# Antibody variants against a Xanthomonadaceae polyhydroxyalkanoic acid system protein

A leucine flanked by two phenylalanines marked this site, on a loop of the polyhydroxyalkanoic acid system protein from Xanthomonadaceae. The binder was an antibody Fv. All structures and verdicts on binding here came from computation, with nothing measured.

Target sequence: MPDIDIQHSHTMEPQQARAAVQDIADKLTERFGVVCRWDRDTLHFDRSGIEGQIEVAPSSLHVTATLGFLFAAMKGPIESELRRVLDKRFS

Starting Fv: VH: QVQLVQSGAEVKKPGSSVKVSCKASGYTFTFQAINWVRQAPGQGLEYLGIITPYYPYTNYNEKFKGRVTITADKSTSTAYMELSSLRSEDTAVYYCARDGPVPPGTGKLVLVWGQGTMVTVSS VL: DVVMTQSPLSLPVTLGQPASISCRSSQSLVSSNGATFLYWFQQRPGQSPRRLIYQASRRDSGVPDRFSGSGSGTDFTLKISRVEAEDVGVYYCMQDTQGPATFGQGTKLEIK

Modelled complex:
């Protein structure tokens, strides 16, 4: 089980969903210092101590992330920020 | 041009404390973790701890039994590592390091190191 | 603490030839979702350490592709496909899957 595992529904067209996920990726980069890359419909974000992805499906998003021990106590703050940004962008 | 500039070398007596500074520039200090690592002369690397300044969040290597304290001053973009009750085996070069994009906002991840601070503990 | 054991501790290599450094952990470094927080560092003489590899196999920016990391579980390898003079230095593995973060003892790479 990943440390963070979020399912979020959406009704956007594929191009809109991808653009919205890119906006989220930019915020993750700013806030957590991750680097992001796309592979097909999955945005990968990682840095030392954090490994995660956002899978874009036709009607849902699946966000998973795993934390190294140095970042373990930040699970709650990171998950809360992810949920907040997802709710705002896809509500 | 992400940079970490550390304070100068120090000579200390056993039982005293040392506080090493690490001034960061070229990125948004508050969200990026600063790691502290040391290296005794002719020896390998040893991890001390980490701070994420925003919250703040710290995590320490338990080996140091509460002798290490890592802090950050967001207004000056400076992290500090203080090691107390110094012993001769604490003689080492102390490094700070920041992991993140370079340049900021890119997909290029780099671990940027300070120049190191030699701390010598001798009687 | 997770003990990281490197071999060899000293590695003389002929210029232009490959090199391989092994790192073994006392416990599995695979997290609950399969992530592995295993890193490789290089320290050239008189310099600060430089990270080469994170998450076992991913290169830091600016690291030449002659460096590659592989392995899983407890057994990890750093390979240099063709050693250059600038590769002289000490190489360390490090783990952050389990606390505290710990380094291997180092492998000194030298040109014969």
């Amino acid at each position: 089980m990943p440390d963070i595992d979020i399912q979020h529904s959406h009704t956007m067209e594929p191009q809109q969903a991808r653009a919205a996920v890119q906006d989220i990726a930019d915020k993750l980069t700013e806030r957590f210092g991750v680097v992001c890359r796309w592979d097909r419909d999955t945005l990968h974000f990682d840095r030392s101590g954090i490994e995660g992805q956002i899978e874009v499906a036709p009607s849902s998003l699946h966000v998973t992330a795993t934390l190294g021990f140095l970042f373990a106590a930040m699970k709650g703050p990171i998950e809360s920020e992810l949920r907040r940004v997802l709710d705002k962008r896809f509500s | 041009q992400v940079q970490l500039v550390q304070s100068g070398a120090e000579v200390k007596k056993p039982g005293s404390s040392v506080k090493v500074s690490c001034k960061a520039s070229g990125y948004t200090f508050t969200f990026q973790a600063i790691n502290w690592v040391r290296q005794a002369p002719g020896q390998g690397l040893e991890y001390l701890g980490i701070i994420t300044p925003y919250y703040p969040y710290t995590n320490y290597n338990e080996k140091f039994k509460g002798r290490v304290t890592i802090t950050a001053d967001k207004s000056t973009s400076t992290a500090y590592m203080e090691l107390s009750s110094l012993r001769s085996e604490d003689t080492a070069v102390y490094y700070c390091a920041r992991d993140g994009p370079v340049p900021p906002g890119t997909g290029k991840l780099v671990l940027v190191w300070g120049q190191g601070t030699m701390v010598t503990v001798s009687s | 603490d997770v003990v990281m054991t490197q071999s060899p501790l000293s590695l003389p290599v002929t210029l232009g030839q490959p090199a391989s450094i092994s790192c073994r952990s006392s416990q599995s470094l695979v997290s609950s979702n399969g992530a592995t927080f295993l890193y490789w560092f290089q320290q050239r003489p008189g310099q600060s350490p430089r990270r080469l590899i994170y998450q076992a196999s991913r290169r830091d920016s600016g690291v030449p592709d002659r460096f590659s990391g592989s392995g899983s579980g407890t057994d990890f390898t750093l390979k240099i496909s063709r050693v250059e003079a600038e590769d002289v230095g000490v190489y360390y593995c490090m783990q952050d899957t389990q606390g505290p973060a710990t380094f291997g003892q180092g492998t000194k790479l030298e040109i014969k």

Numbering ran sequentially along each chain, without an antibody scheme. That leucine, target L70, lay among heavy Y47, I50 and N59 and light D96 and A101. Each trial was made on the best design so far, called the template, and compared with it.

## Trial 1: heavy G100V

Heavy G100 in CDR-H3 only grazed target G33. Valine brought a predicted gain and entered the template. It had no lasting target contact itself, but heavy F31 now met target F32 and M74, and heavy Q32 hydrogen-bonded to target R47. Replacing a flexible glycine may have steadied the surrounding loops.

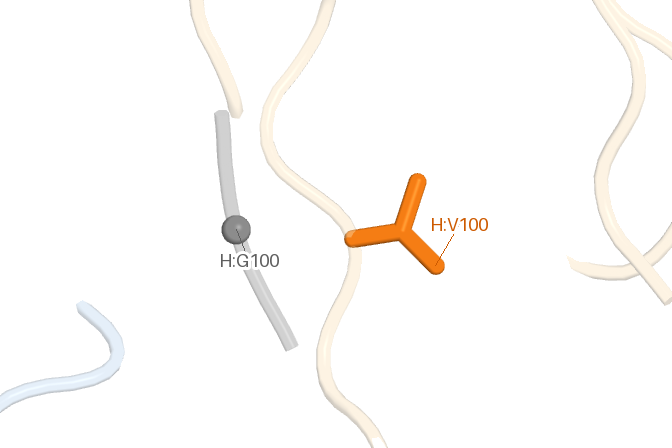
Heavy G100V, with the old side chain gray and the new one orange; target residues, blue in close-ups, were too distant to draw. Dashes in these pictures mark polar contacts in a single prediction; the description keeps to bonds found in a majority of the models.

## Trial 2: heavy L109E/light N33L

Heavy L109 in CDR-H3 rested against target R47, while light N33 in CDR-L1 hydrogen-bonded to target T66. The pair gave a predicted loss and was dropped.

The glutamate formed a salt bridge with target R47 and hydrogen bonds to S48, while heavy Q32 lost its bond to that arginine. Light L33 traded the T66 bond for packing against target P2, T64 and A65. Burying a charge may have cost more than the new bonds repaid, but this trial could not separate the mutations.

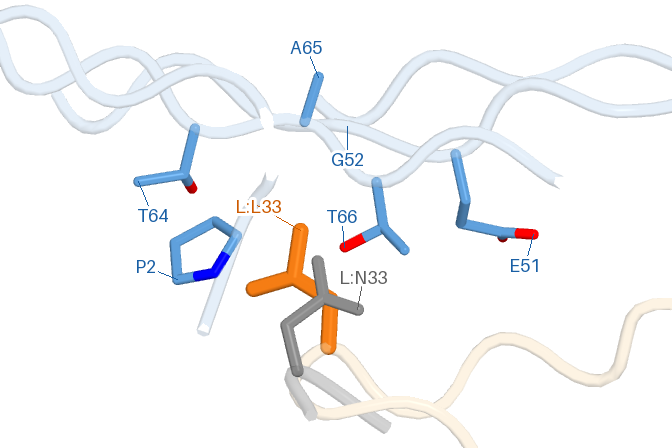
Light N33L with target P2, T64, A65 and T66.

## Trial 3: heavy P56G/V102P

Neither heavy P56 in CDR-H2 nor heavy V102 in CDR-H3 touched the target consistently. A predicted gain followed, and both mutations were kept. The new residues also stayed off the target, suggesting an effect on loop shape. Elsewhere, light N33 reached target M1 and light Y54 hydrogen-bonded to target D46, while heavy F31 left target F32 and M74.

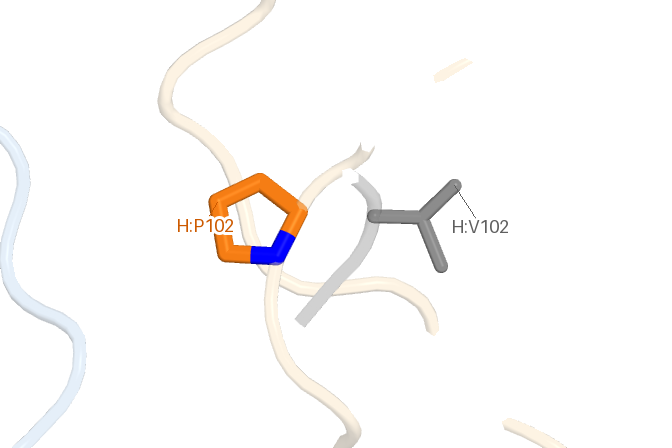
Heavy V102P, with no target residue near enough to draw.

## Trial 4: heavy Y57T

In CDR-H2, heavy Y57 lay against the target's helical residues A73 and P77. Threonine produced a predicted gain and was carried forward. It packed against target A73 and M74, while heavy Y55 added a hydrogen bond to target R31 and heavy N59 met target L70. The shorter side chain probably let the loop settle more snugly.

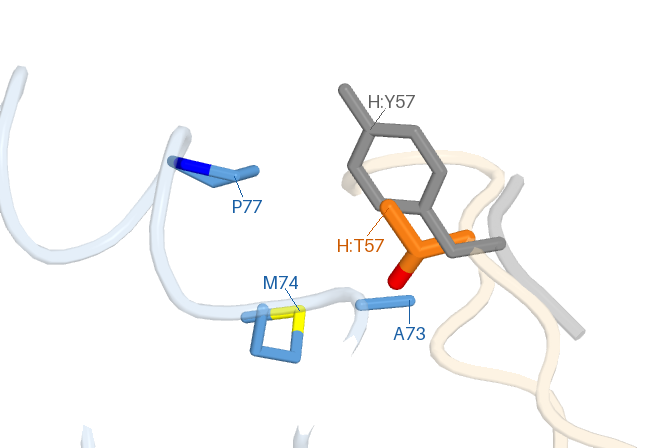
Heavy Y57T beside target A73, M74 and P77.

## Trial 5: light F37L/R58W

Light F37 in CDR-L1 covered target G49, I50, T66, L67 and G68. Light R58 in CDR-L2 formed a salt bridge with target D46, close to the like-charged target R37. The predicted loss was large, so the template stood.

Leucine merely brushed target L67 and G68, and tryptophan leaned on target R37 with the salt bridge gone. The thinner packing, the lost charge pair or both could have been responsible.

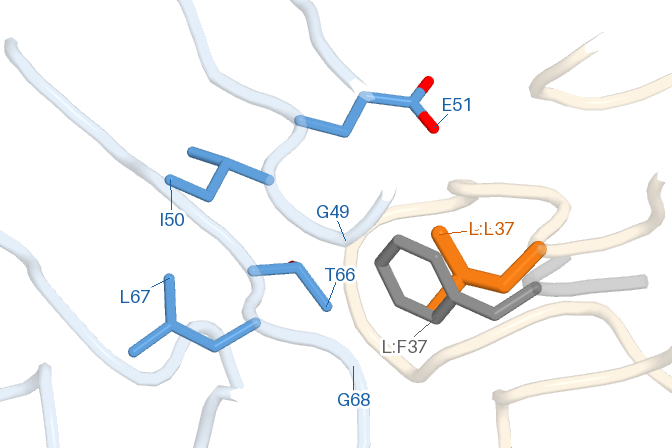
Light F37L facing target G49, I50, E51, T66, L67 and G68.

## Trial 6: heavy I50Y

Heavy I50 in CDR-H2 contacted target L70 and F71. Tyrosine was rejected after a large predicted loss. It retained only L70, and heavy A33, Y55 and T57 lost contacts with target F71, R31 and M74, respectively. The bulky ring likely wedged this part of the interface apart.

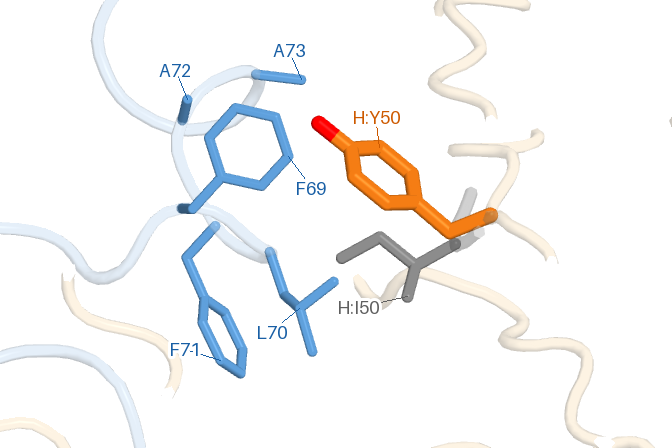
Heavy I50Y beside target F69 through A73.

## Trial 7: light F37S

Serine replaced light F37, whose ring spanned the target patch around G49 and G68. This was a predicted loss and was not kept. Serine scarcely reached target G68, and light N33 and Q55 lost hydrogen bonds to target T66 and G49, respectively. New contacts with target M1, D3 and E51 apparently could not make up for the missing ring.

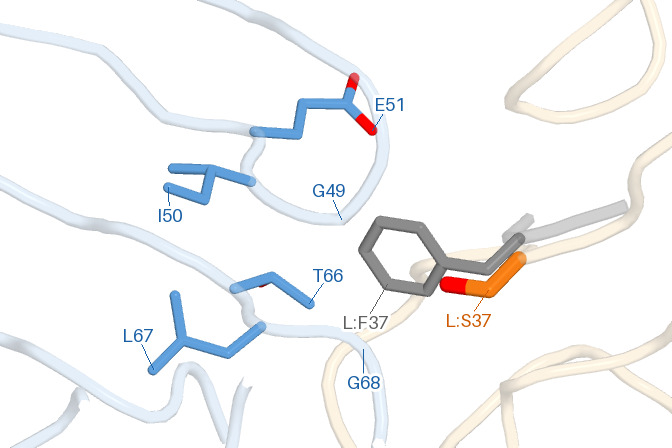
Light F37S with target G49, I50, E51, T66, L67 and G68.

## Trial 8: light Y39L/R58Y

Light Y39 in CDR-L1 touched target S48 and hydrogen-bonded to the G49 backbone, while light R58 paired with target D46. Predicted binding was about level, and the template stayed.

Leucine hardly reached target S48, though light R51 now packed there. The new tyrosine lay against target D46 and hydrogen-bonded to E51. These contacts may have compensated for the lost ones, so the salt bridge seemed replaceable, at least in this pairing.

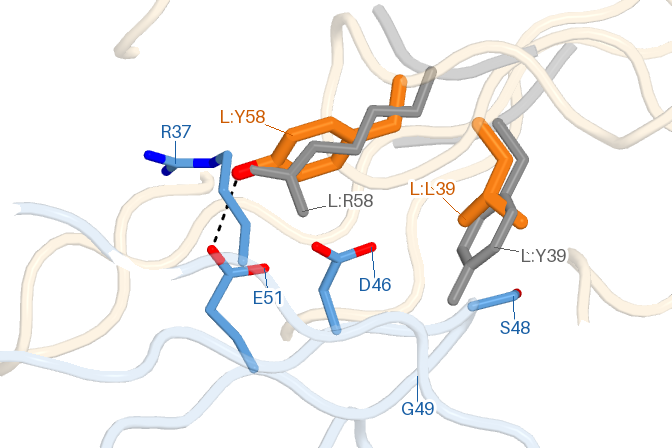
Light Y39L/R58Y among target R37, D46, S48, G49 and E51.

## Trial 9: light A56V

Light A56 in CDR-L2 had no regular partner on the target. Valine left the prediction essentially unchanged and was not adopted. It made no stable contact either, so the extra bulk presumably fell outside the interface.

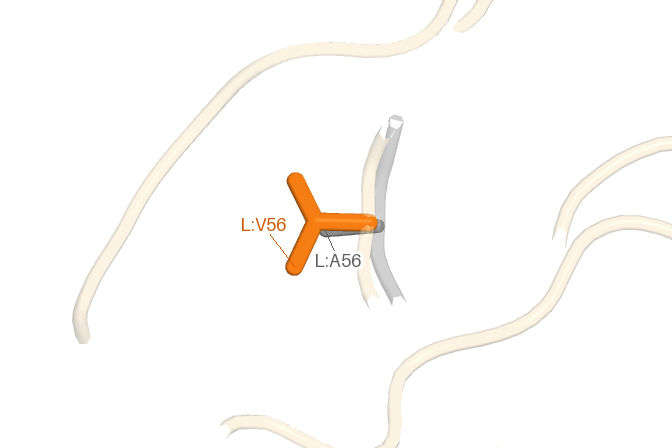
Light A56V, with no target residue within drawing range.

## Trial 10: heavy L109Y

Heavy L109, which lay along target R47, became tyrosine. The result was a predicted loss, and leucine stayed. Tyrosine touched target G33 instead of R47, and light Q55 lost its bond to the target G49 backbone. Leucine probably fitted the arginine's aliphatic stem better than a rigid ring could.

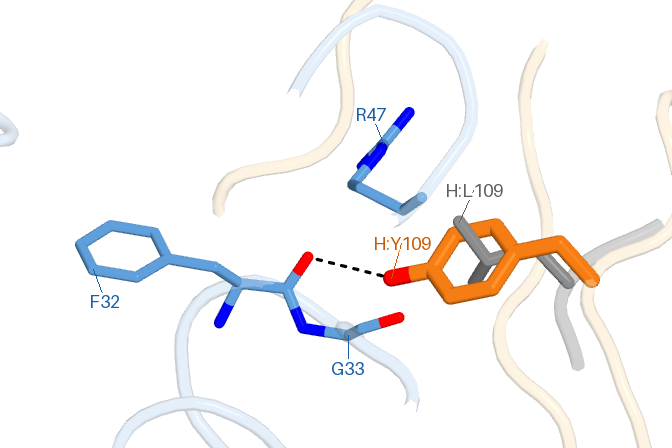
Heavy L109Y near target F32, G33 and R47.

## Trial 11: heavy P102V

Heavy P102, which lacked a persistent target contact, went back to valine. Neither a predicted gain nor a loss emerged, and the template kept proline. Valine also stayed clear of the target, although heavy K108 slipped off target V35. This suggested that heavy P56G had mattered more in trial 3.

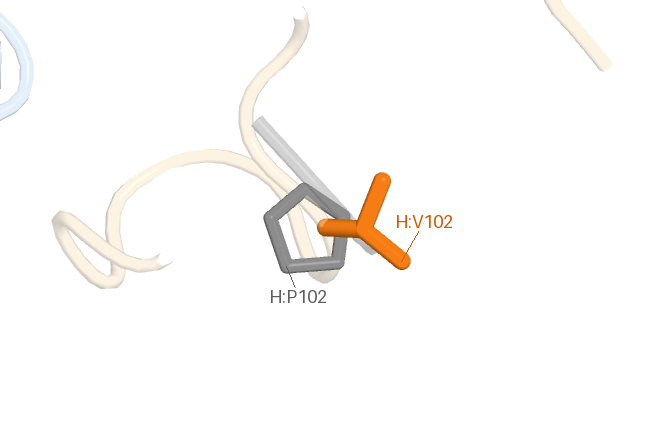
Heavy P102V, with no target residue close enough to show.

## Trial 12: light N33L

Light N33 touched target P2 and hydrogen-bonded to T66. On its own, leucine was neutral in the prediction and was set aside. It packed against target P2, T64 and A65, plausibly offsetting the lost bond. That made heavy L109E the likelier cause of the loss in trial 2, although the template had changed since.

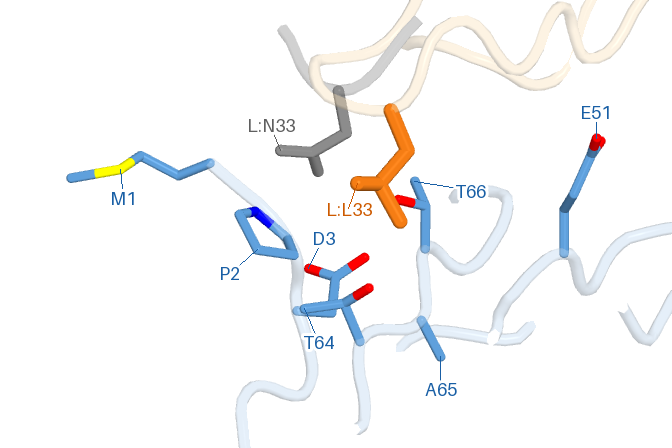
Light N33L with target residues including P2, T64, A65 and T66.

## Trial 13: light F37Y

This mutation added a hydroxyl to light F37, the ring over target G49, I50 and T66 through G68. Modelled binding held steady, so phenylalanine remained. Tyrosine preserved that packing and added hydrogen bonds to target E51 and T66. Those bonds may only have repaid the cost of taking the hydroxyl out of water.

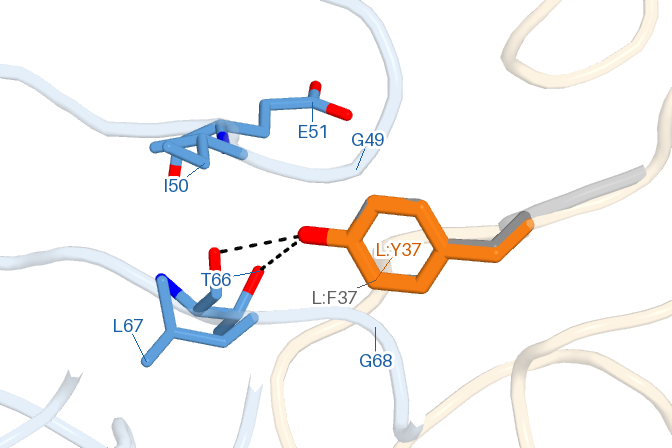
Light F37Y against target G49, I50, E51, T66, L67 and G68.

## Trial 14: heavy I50F

Phenylalanine took the place of heavy I50 next to target L70 and F71. A large predicted loss ruled it out. The ring touched both residues and target M74 as well, yet heavy A33, Y55 and T57 lost the same contacts as in trial 6. Since no hydroxyl was involved here, ring size or shape seemed the shared problem.

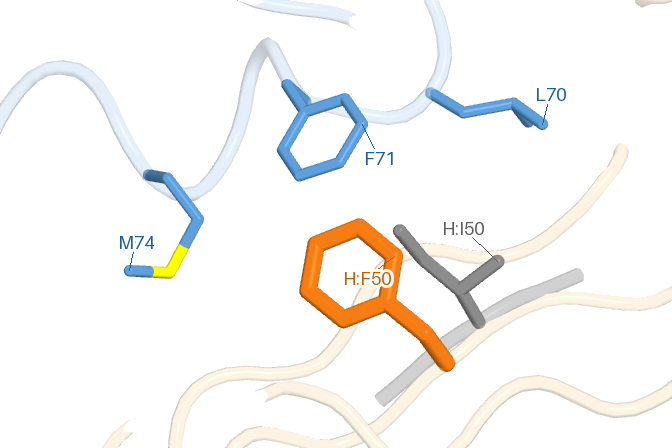
Heavy I50F with target L70, F71 and M74.

## Trial 15: light Q98L

Light Q98 in CDR-L3 made glancing contact with target F69. With leucine the prediction hardly moved, and the template was retained. The contact stayed marginal, probably too distant for a hydrophobic side chain to help. Heavy Y55 lost its bond to target R31 without evident cost.

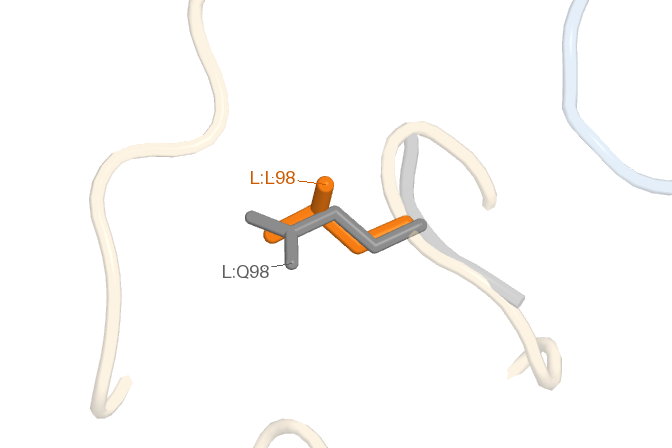
Light Q98L, with the target too far away to draw.

## Trial 16: heavy Y54G

Heavy Y54 in CDR-H2 just skimmed target R31. Removing its side chain made no clear predicted difference, and the mutation was left out. Glycine had no lasting contact, and the neighbouring heavy Y55 again lost its bond to target R31. The ring at heavy 54 appeared to contribute little.

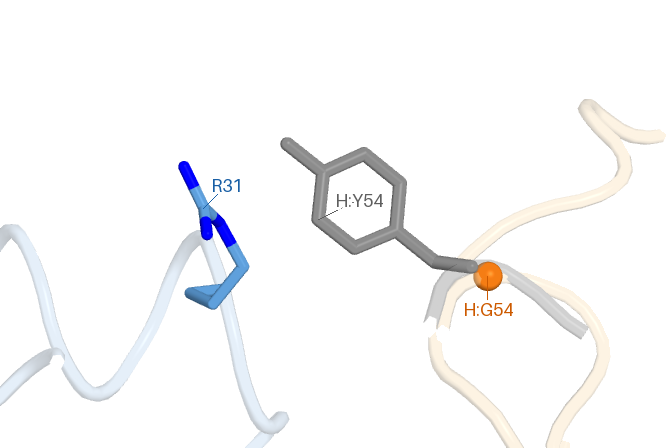
Heavy Y54G near target R31.

## Trial 17: heavy N59V

Heavy N59 in CDR-H2 hydrogen-bonded to the target F69 backbone and packed against F69 and L70. Valine roughly tied in predicted binding and did not enter the template. It kept that packing and added target A73, but the bond disappeared and heavy I50 left target F71. The changes may have cancelled out.

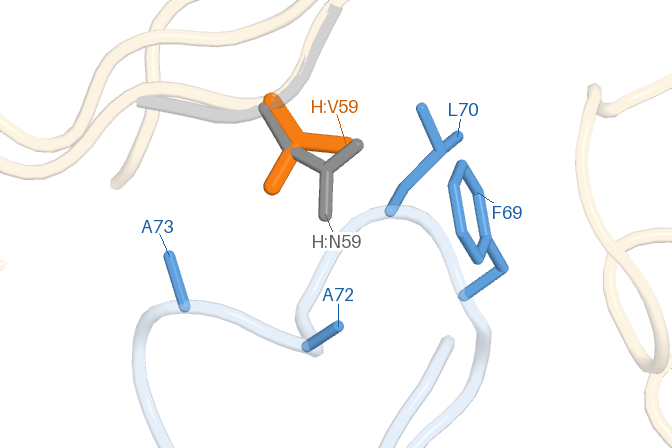
Heavy N59V beside target F69, L70, A72 and A73.

## Trial 18: light D96V

Light D96 in CDR-L3 sat against target G68, F69 and L70 and hydrogen-bonded to the backbone of the latter two. Valine caused a large predicted loss and was discarded.

The bond between its main chain and that of target F69 survived, as did packing on L70, but the side-chain bonds vanished and several contacts shifted elsewhere. The carboxylate had likely anchored the target loop by accepting bonds from its backbone NH groups, which valine's side chain could not do.

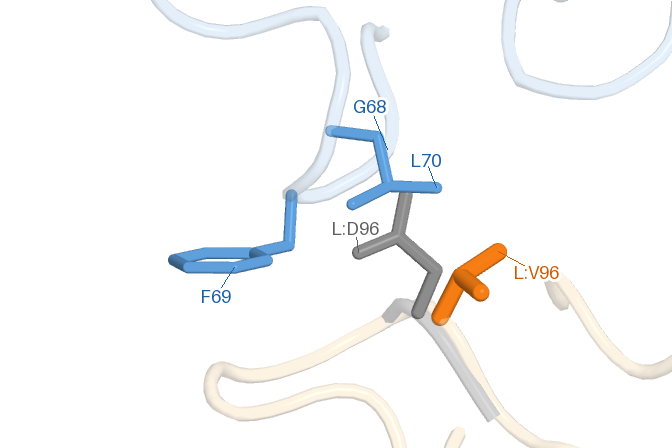
Light D96V at target G68, F69 and L70.

## The best design and what the predictions favored

The best design was the template from trial 4, carrying heavy P56G/Y57T/G100V/V102P. It showed a large predicted gain over the start, with a confidently modelled interface.

Final Fv: VH: QVQLVQSGAEVKKPGSSVKVSCKASGYTFTFQAINWVRQAPGQGLEYLGIITPYYGTTNYNEKFKGRVTITADKSTSTAYMELSSLRSEDTAVYYCARDVPPPPGTGKLVLVWGQGTMVTVSS VL: DVVMTQSPLSLPVTLGQPASISCRSSQSLVSSNGATFLYWFQQRPGQSPRRLIYQASRRDSGVPDRFSGSGSGTDFTLKISRVEAEDVGVYYCMQDTQGPATFGQGTKLEIK

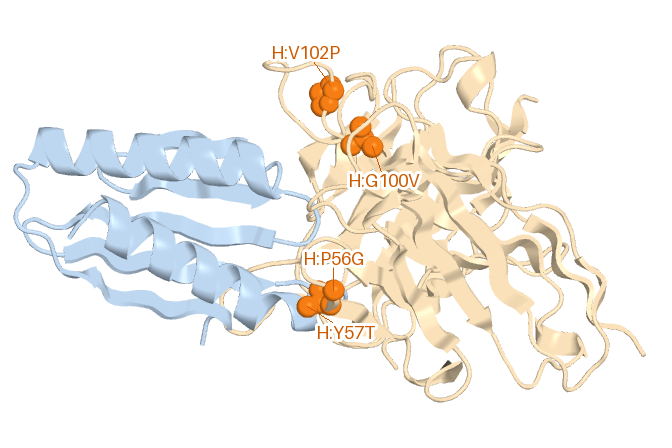
The whole final complex, with the target pale blue, the binder pale orange and side chains that differ from the start as orange spheres.

Around target L70, the predictions favored an aspartate at light 96 to hold the loop backbone and a compact, branched hydrophobic residue at heavy 50. The patch around target G49 and G68 called for an aromatic ring at light 37, either phenylalanine or tyrosine. Leucine at heavy 109 suited target R47, and a small threonine at heavy 57 suited the target helix. Valine at heavy 100 and probably glycine at heavy 56 helped without direct contact, perhaps through loop shape.

Light 33, 56 and 98 and heavy 54, 59 and 102 tolerated the mutations tried. The changes to avoid, by these predictions, were a ring at heavy 50, valine at light 96, removal of the ring at light 37, and tyrosine or probably glutamate at heavy 109. Added hydrogen bonds or salt bridges did not by themselves ensure a predicted gain.